Student: The target is large ribosomal subunit protein bL9 from Mycoplasma capricolum, or possibly one domain of it: MKVIFLKDVPGQGKKNEIKEVSDGYARNYLLPNQLVKIATNNSVKTLKEHLKADQEEKELAKAQTKQIKKTLEELTLHFKLQTNDDKVFGSISSQDIVNQLKDLHRIELDKKKFIRFKNINKIGINYIKVKLDFGIEAIIKVDVKEV

The starting design is an 86-residue minibinder: SFFFRILSANPTPESARRFLREFRREFRRVKNPPEARRLRRILRRFLFLVTIQFGSKESREVRRIIRGLRRLDEAFARLERRLENQ

Modelled complex:
Amino acid sequence: MKVIFLKDVPGQGKKNEIKEVSDGYARNYLLPNQLVKIATNNSVKTLKEHLKADQEEKELAKAQTKQIKKTLEELTLHFKLQTNDDKVFGSISSQDIVNQLKDLHRIELDKKKFIRFKNINKIGINYIKVKLDFGIEAIIKVDVKEV
Amino acid sequence: SFFFRILSANPTPESARRFLREFRREFRRVKNPPEARRLRRILRRFLFLVTIQFGSKESREVRRIIRGLRRLDEAFARLERRLENQ
């Protein structure tokens, strides 16, 4: 009996897998427990349409994530730190960056998305990394000037 | 599809207005929780992109569009809960 797995069944099949199984096993266990449905021309066609739609959505979501990356990488955040005798006082925290993104750019970004962030204490251009979906990273420019 | 064409290009105020109008039509046709969840994911990605693309350059039109997208997101959350409780 040819079936479509509705759920992962360890040792037997994975969700959305089309596979031949014994008739007894299908009738007495898989079907009654709603682990599979019978693979017909219609049910296979419907499955293929759903999988294609899901893949198209993922491709679109990845393309949109790349657009978000591009937009974030066009930003420059601006901060000032005090200096005296070539010594820099204070630093810029992840919260300071989140606050400026929200207040000036209306971007709400969770500070958990920062990758290996360390407080910024250097004058000039600094870079921070942000984790997006699909393993995509964005690098945001932070310009620090002397007061 | 229509949404793929709209979503695969950089948004403009015009395309965001069209997206909001068409997505409101899709909202009224939603029949089940998986469909609601999929459409809401698409909407939230578009809302985020529109917000970062236009957020610092707020015209009255842009504010109205962003507000409309946020209200629609909230409506999808309520719809999803309603469909799950059937």

What is the site like?

Tutor: It is mostly helical. Target residues from A53 to L75 offer acidic, polar and hydrophobic side chains, joined by H105 through L109, D133 and F134. The starting design has no reliably predicted placement on the target. All structures and binding outcomes here come from computation, and none has been measured.

Student: Round 1 mutates the binder with F4M. Is that a predicted upgrade or downgrade for binding?

Tutor: A downgrade. A flexible methionine replaces an aromatic ring in the binder's N-terminal loop. Neither version docks convincingly, so no contacts explain the difference.

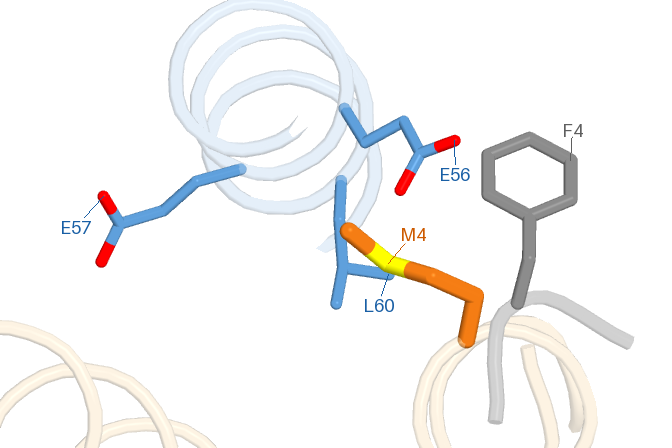
F4M near target E56, E57 and L60, with the old side chain gray, the new one orange and target residues blue. These views use one predicted model apiece and draw its polar contacts as dashes; only those that persist from model to model count as bonds in the text.

Student: Is F4Y+R38I, in round 2, expected to keep, gain or lose binding?

Tutor: Likely to lose it. The loop ring gains a hydroxyl and the binder's second helix loses a positive charge. The placement stays uncertain, and the two effects cannot be separated.

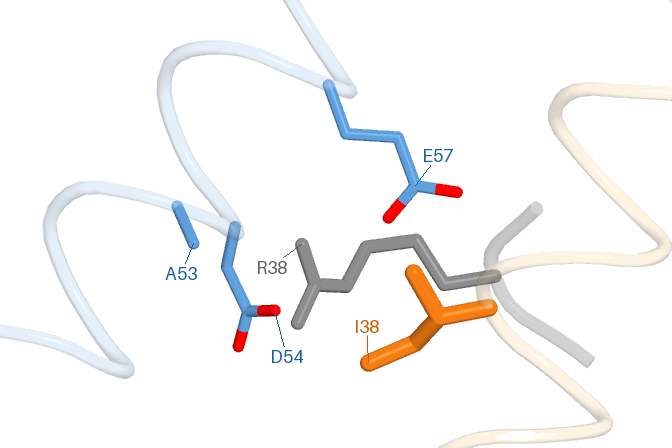
R38I with target A53, D54 and E57.

Student: Should Q53F increase affinity in round 3?

Tutor: No, a decrease is expected. A polar amide on the second helix becomes a hydrophobic ring, but without a dependable pose the cause is unclear.

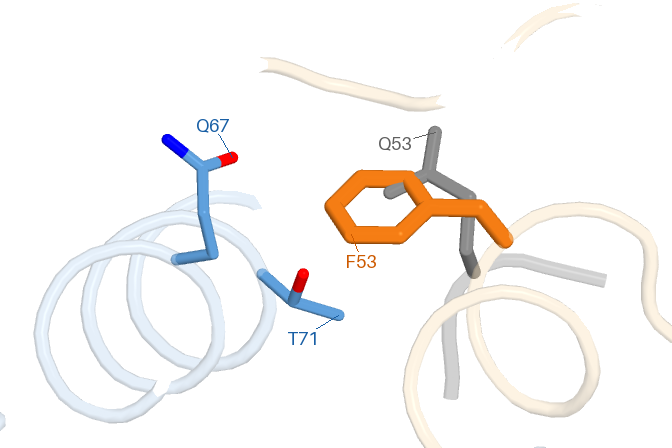
Q53F with target Q67 and T71.

Student: Round 4 is S8H. Upgrade or downgrade?

Tutor: A predicted downgrade. A small serine in the N-terminal loop becomes a larger, polar ring. Again there are no trustworthy contacts to compare.

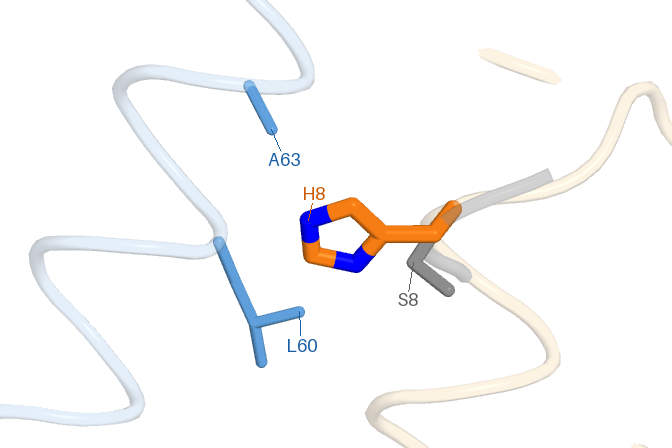
S8H with target L60 and A63.

Student: Does F48Q+E58K keep, gain or lose binding in round 5?

Tutor: It is likely to lose binding. The pair removes a hydrophobic ring from the second helix and reverses a charge in the following loop. The binder remains unplaced, either mutation could be responsible, and the starting design is still the incumbent.

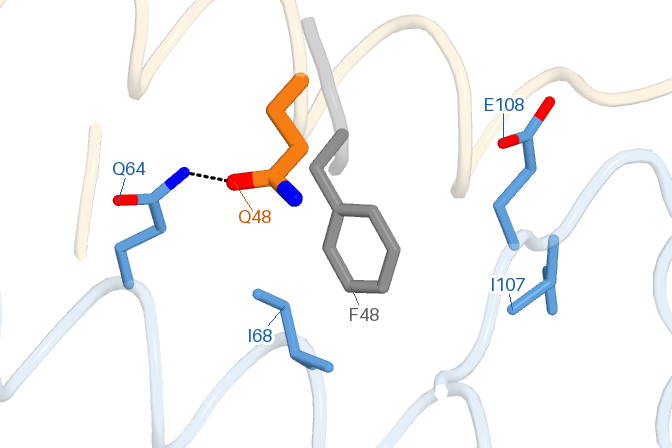
F48Q with target Q64, I68, I107 and E108.

Student: Is I52L, in round 6, expected to raise affinity?

Tutor: Yes, an increase is expected, and this becomes the incumbent. A well-defined pose appears, with L52 on the binder's second helix resting against target I68, T71 and I107. Leucine is the same size as isoleucine but branches farther from the backbone. It plausibly fits this largely hydrophobic patch better, and it generally favors a helix more.

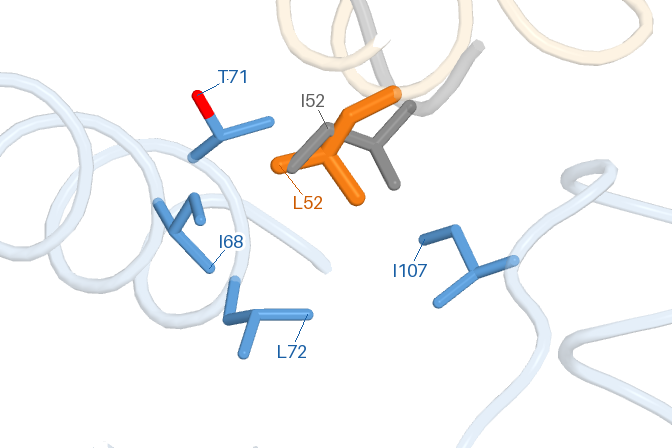
I52L with target I68, T71, L72 and I107.

Student: Round 7 adds F3Y to that incumbent. Is it a step up or down?

Tutor: Down, by prediction. F3, in the N-terminal loop, only grazes target L60, yet with tyrosine the pose becomes uncertain. So light a contact does not explain why a hydroxyl matters.

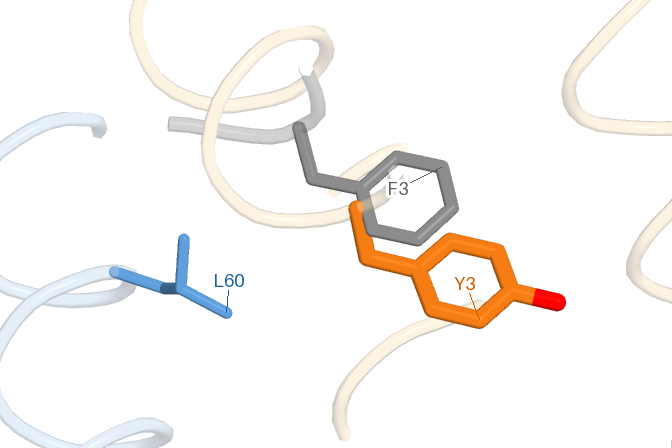
F3Y with target L60.

Student: What is expected of binding with L52S+S56M in round 8?

Tutor: A large loss, with no clear pose left. Serine is too small to replace the packing of L52 on target I68, T71 and I107. Methionine lacks the hydroxyl of binder loop residue S56, which hydrogen-bonds to the backbone of target L104. Both changes could contribute.

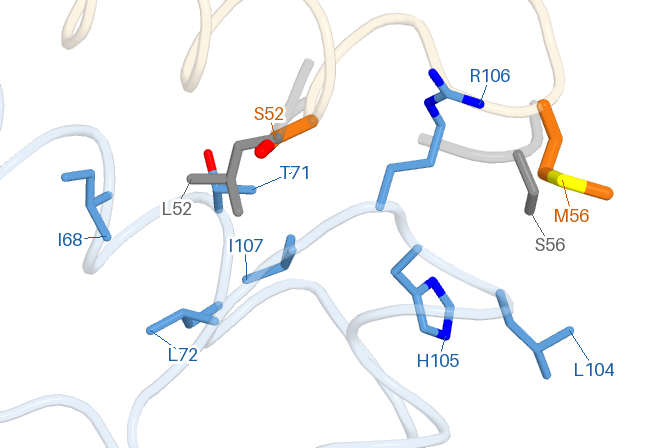
L52S+S56M with target I68, T71, L72 and L104 through I107.

Student: Should round 9, R38L+R41N, increase affinity?

Tutor: No, a large decrease is expected. On the incumbent's second helix, R38 forms a salt bridge with target E56, and R41 with E57. The variant neutralizes both and no longer docks reliably. This acidic stretch probably wants positive partners, though the pair does not show which arginine matters more.

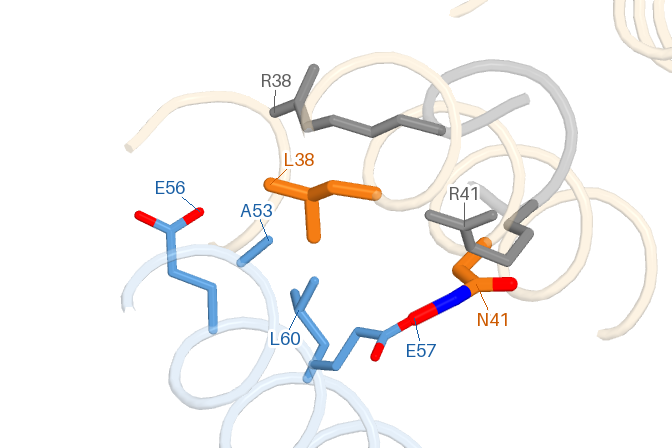
R38L+R41N with target A53, E56, E57 and L60.

Student: Is L52E an upgrade or a downgrade in round 10?

Tutor: A large predicted downgrade, and the pose is lost. Glutamate would put a charge against target I68, T71 and I107, where shedding its water is likely costly. Together with the isoleucine and serine variants, this suggests the patch selects for both hydrophobicity and shape.

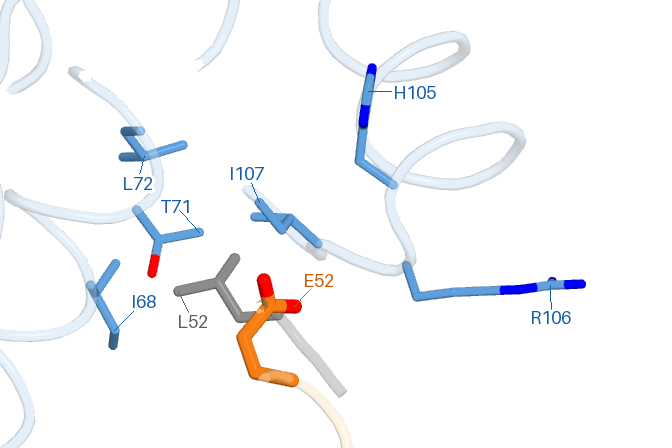
L52E with target I68, T71, L72 and H105 through I107.

Student: Round 11 is G55K. Does it keep, gain or lose binding?

Tutor: It is likely to lose binding. G55 lies in the loop after the second helix and just brushes target R106. With a long, positive lysine there, the placement is uncertain. That faint original contact does not tell us why.

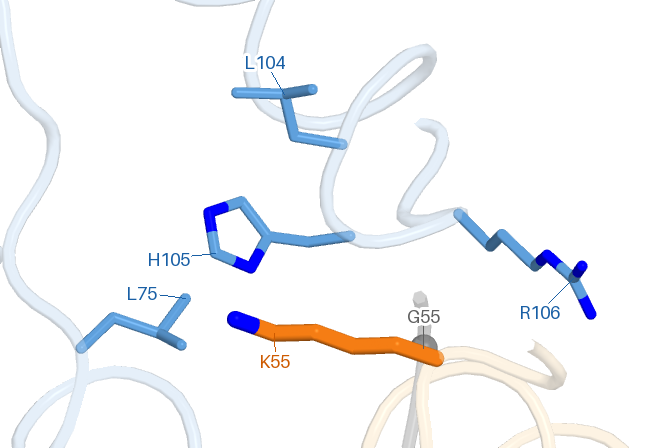
G55K, with the variant overlaid on the earlier design's pose, near target L75, L104, H105 and R106.

Student: Is G55L expected to increase affinity in round 12?

Tutor: No, a steep decrease is expected, again without a settled pose. Leucine may be a poor match for a loop position next to the charged target R106, but that is only an inference.

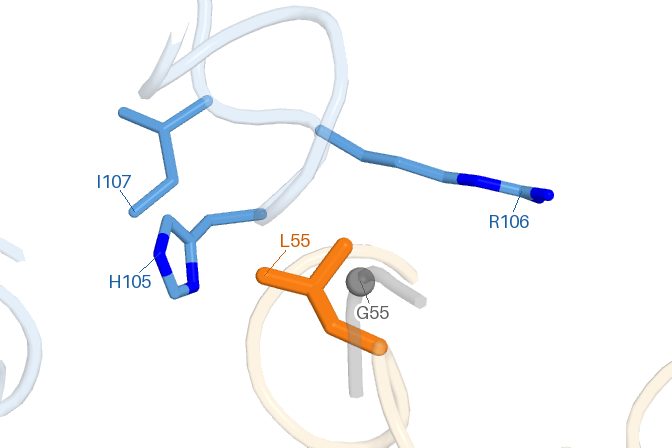
G55L with target H105, R106 and I107.

Student: And G55W in round 13, upgrade or downgrade?

Tutor: A large predicted downgrade. Tryptophan brings a rigid double ring to the same spot by target R106, and no credible pose results. In this incumbent, both hydrophobic replacements fare worse than lysine.

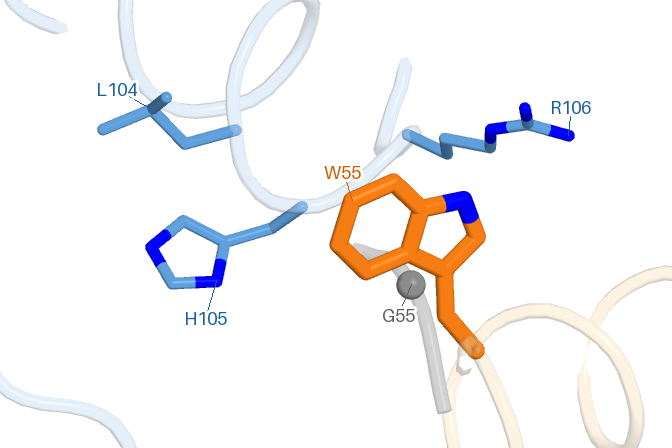
G55W with target L104, H105 and R106.

Student: Is S8Y expected to keep, gain or lose binding in round 14?

Tutor: Likely to gain, and it joins I52L in the incumbent. S8 only skims target A63 and Q67, whereas Y8 lies against L60 and makes a backbone hydrogen bond to Q64. The pose also shifts. Binder A9 now meets target A63, I42 meets E57, and R38 switches its salt bridge from E56 to E57. Binder L7 leaves L60, and N10 loses a backbone hydrogen bond to Q67.

Student: Why would tyrosine differ from histidine there?

Tutor: Its larger ring may cover L60 better. But histidine is tried without I52L, so the comparison is imperfect, and the rearrangement may supply part of the gain.

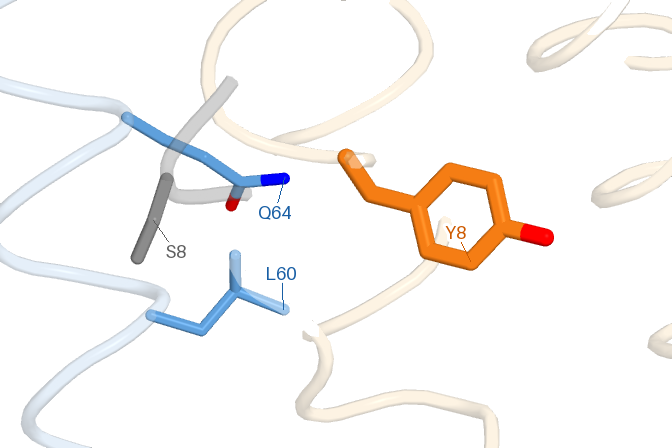
S8Y, with the old binder overlaid on the new pose, near target L60 and Q64.

Student: Should T51Y increase affinity in round 15?

Tutor: No, a large decrease is expected. T51, on the second helix, sits against target R106, and with tyrosine the pose is no longer dependable. Aromatic rings can pair well with arginine, but there may be too little room here.

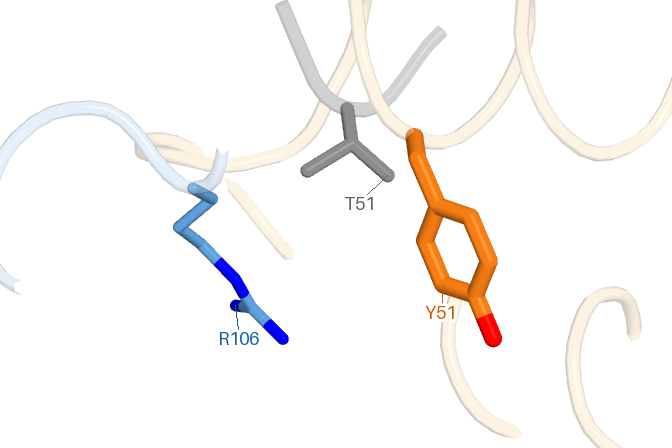
T51Y with target R106.

Student: Round 16 is R5K. Upgrade or downgrade?

Tutor: Neither; the prediction is a sideways move, so the incumbent stays. R5, in the N-terminal loop, has only glancing contact with target L60. K5 lies against E59 and forms a salt bridge with it. Exposed charge pairs compete with water, which may be why this one brings no clear benefit.

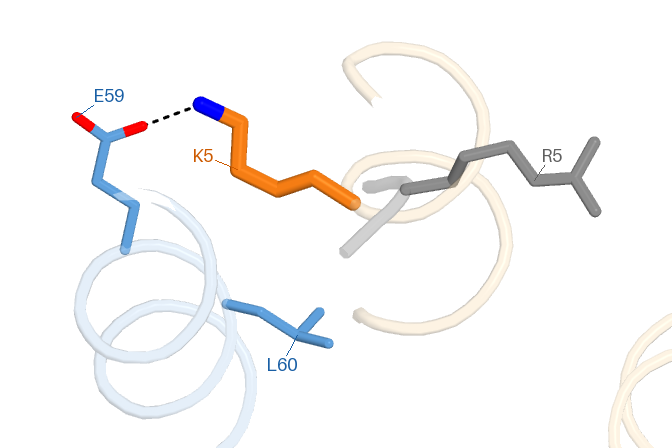
R5K with target E59 and L60.

Student: Does L49I keep, gain or lose binding in round 17?

Tutor: It is likely to lose a great deal. L49, on the second helix, nestles against target Q64, Q67 and I68, while the isoleucine variant has no reliable placement. As at position 52, branching next to the backbone may spoil the fit or strain the helix.

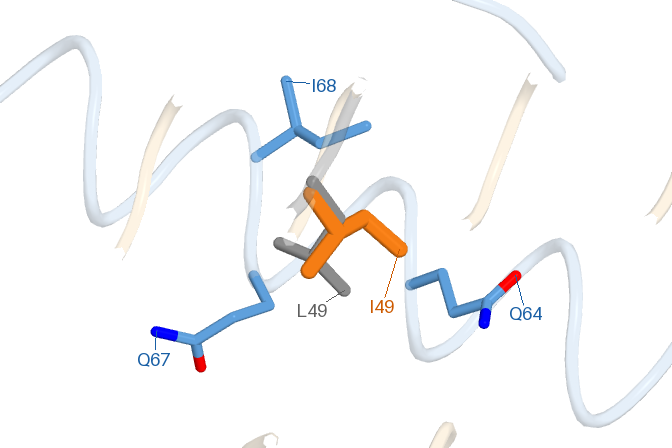
L49I, with the variant overlaid on the earlier design's pose, near target Q64, Q67 and I68.

Student: Is F3R+G55R expected to increase affinity in round 18?

Tutor: Yes, a large increase is expected, and both mutations are kept. In the incumbent, G55 has no persistent target contact, whereas R55 forms a salt bridge with target E74 and lies against L75. F3 grazes L60, and R3 makes no lasting contact. Elsewhere, binder F4 now rests on target L60, and Q53 hydrogen-bonds to Q67.

Student: How does that square with lysine at 55?

Tutor: Charge alone cannot explain it. Arginine's longer reach and broad, flat tip may suit E74 better, but lysine is tried before S8Y shifts the pose, and without F3R. R55 makes the direct contacts, yet F3R might help the N-terminal loop settle, so neither gets sole credit.

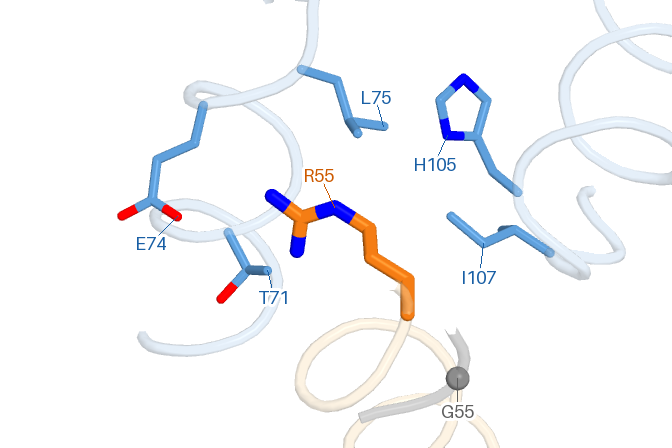
G55R with target T71, E74, L75, H105 and I107.

Student: Which design is best overall?

Tutor: The one carrying F3R+S8Y+I52L+G55R, which has a confidently modelled interface and is predicted to bind far better than the start: SFRFRILYANPTPESARRFLREFRREFRRVKNPPEARRLRRILRRFLFLVTLQFRSKESREVRRIIRGLRRLDEAFARLERRLENQ

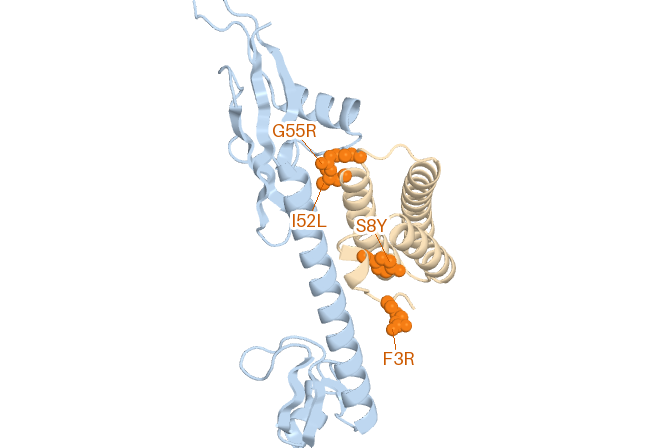
The whole final complex, with the target pale blue, the binder pale orange and side chains that differ from the start as orange spheres.

Student: So what does this target want from a binder?

Tutor: The predictions favor a helix with a hydrophobic center and positive charges at either side. Binder L52 covers target I68, T71, L72 and I107, L49 meets Q64, Q67 and I68, and F48 adds packing on I68 and I107. Leucine is preferred to isoleucine at both 49 and 52. Beside them, a compact T51 fits against target R106, and the amide of Q53 hydrogen-bonds to Q67.

Around that center, binder arginines pair with target acids: R38 with E57, R45 with D133, and R55 with E74, though none is tested alone. The N-terminal loop supplies a second contact area, where the aromatic F4 and Y8 cover target L60, with A9 on A63 and N10 on Q67.

The predictions argue against a charged or small polar residue at 52, a bulky ring at 51, and removing the charges at 38 and 41 together. Leucine, tryptophan and lysine at 55 are also disfavored, at least in the earlier pose. Here, side-chain shape appears to matter as much as chemical class, and an extra salt bridge does not always improve predicted binding.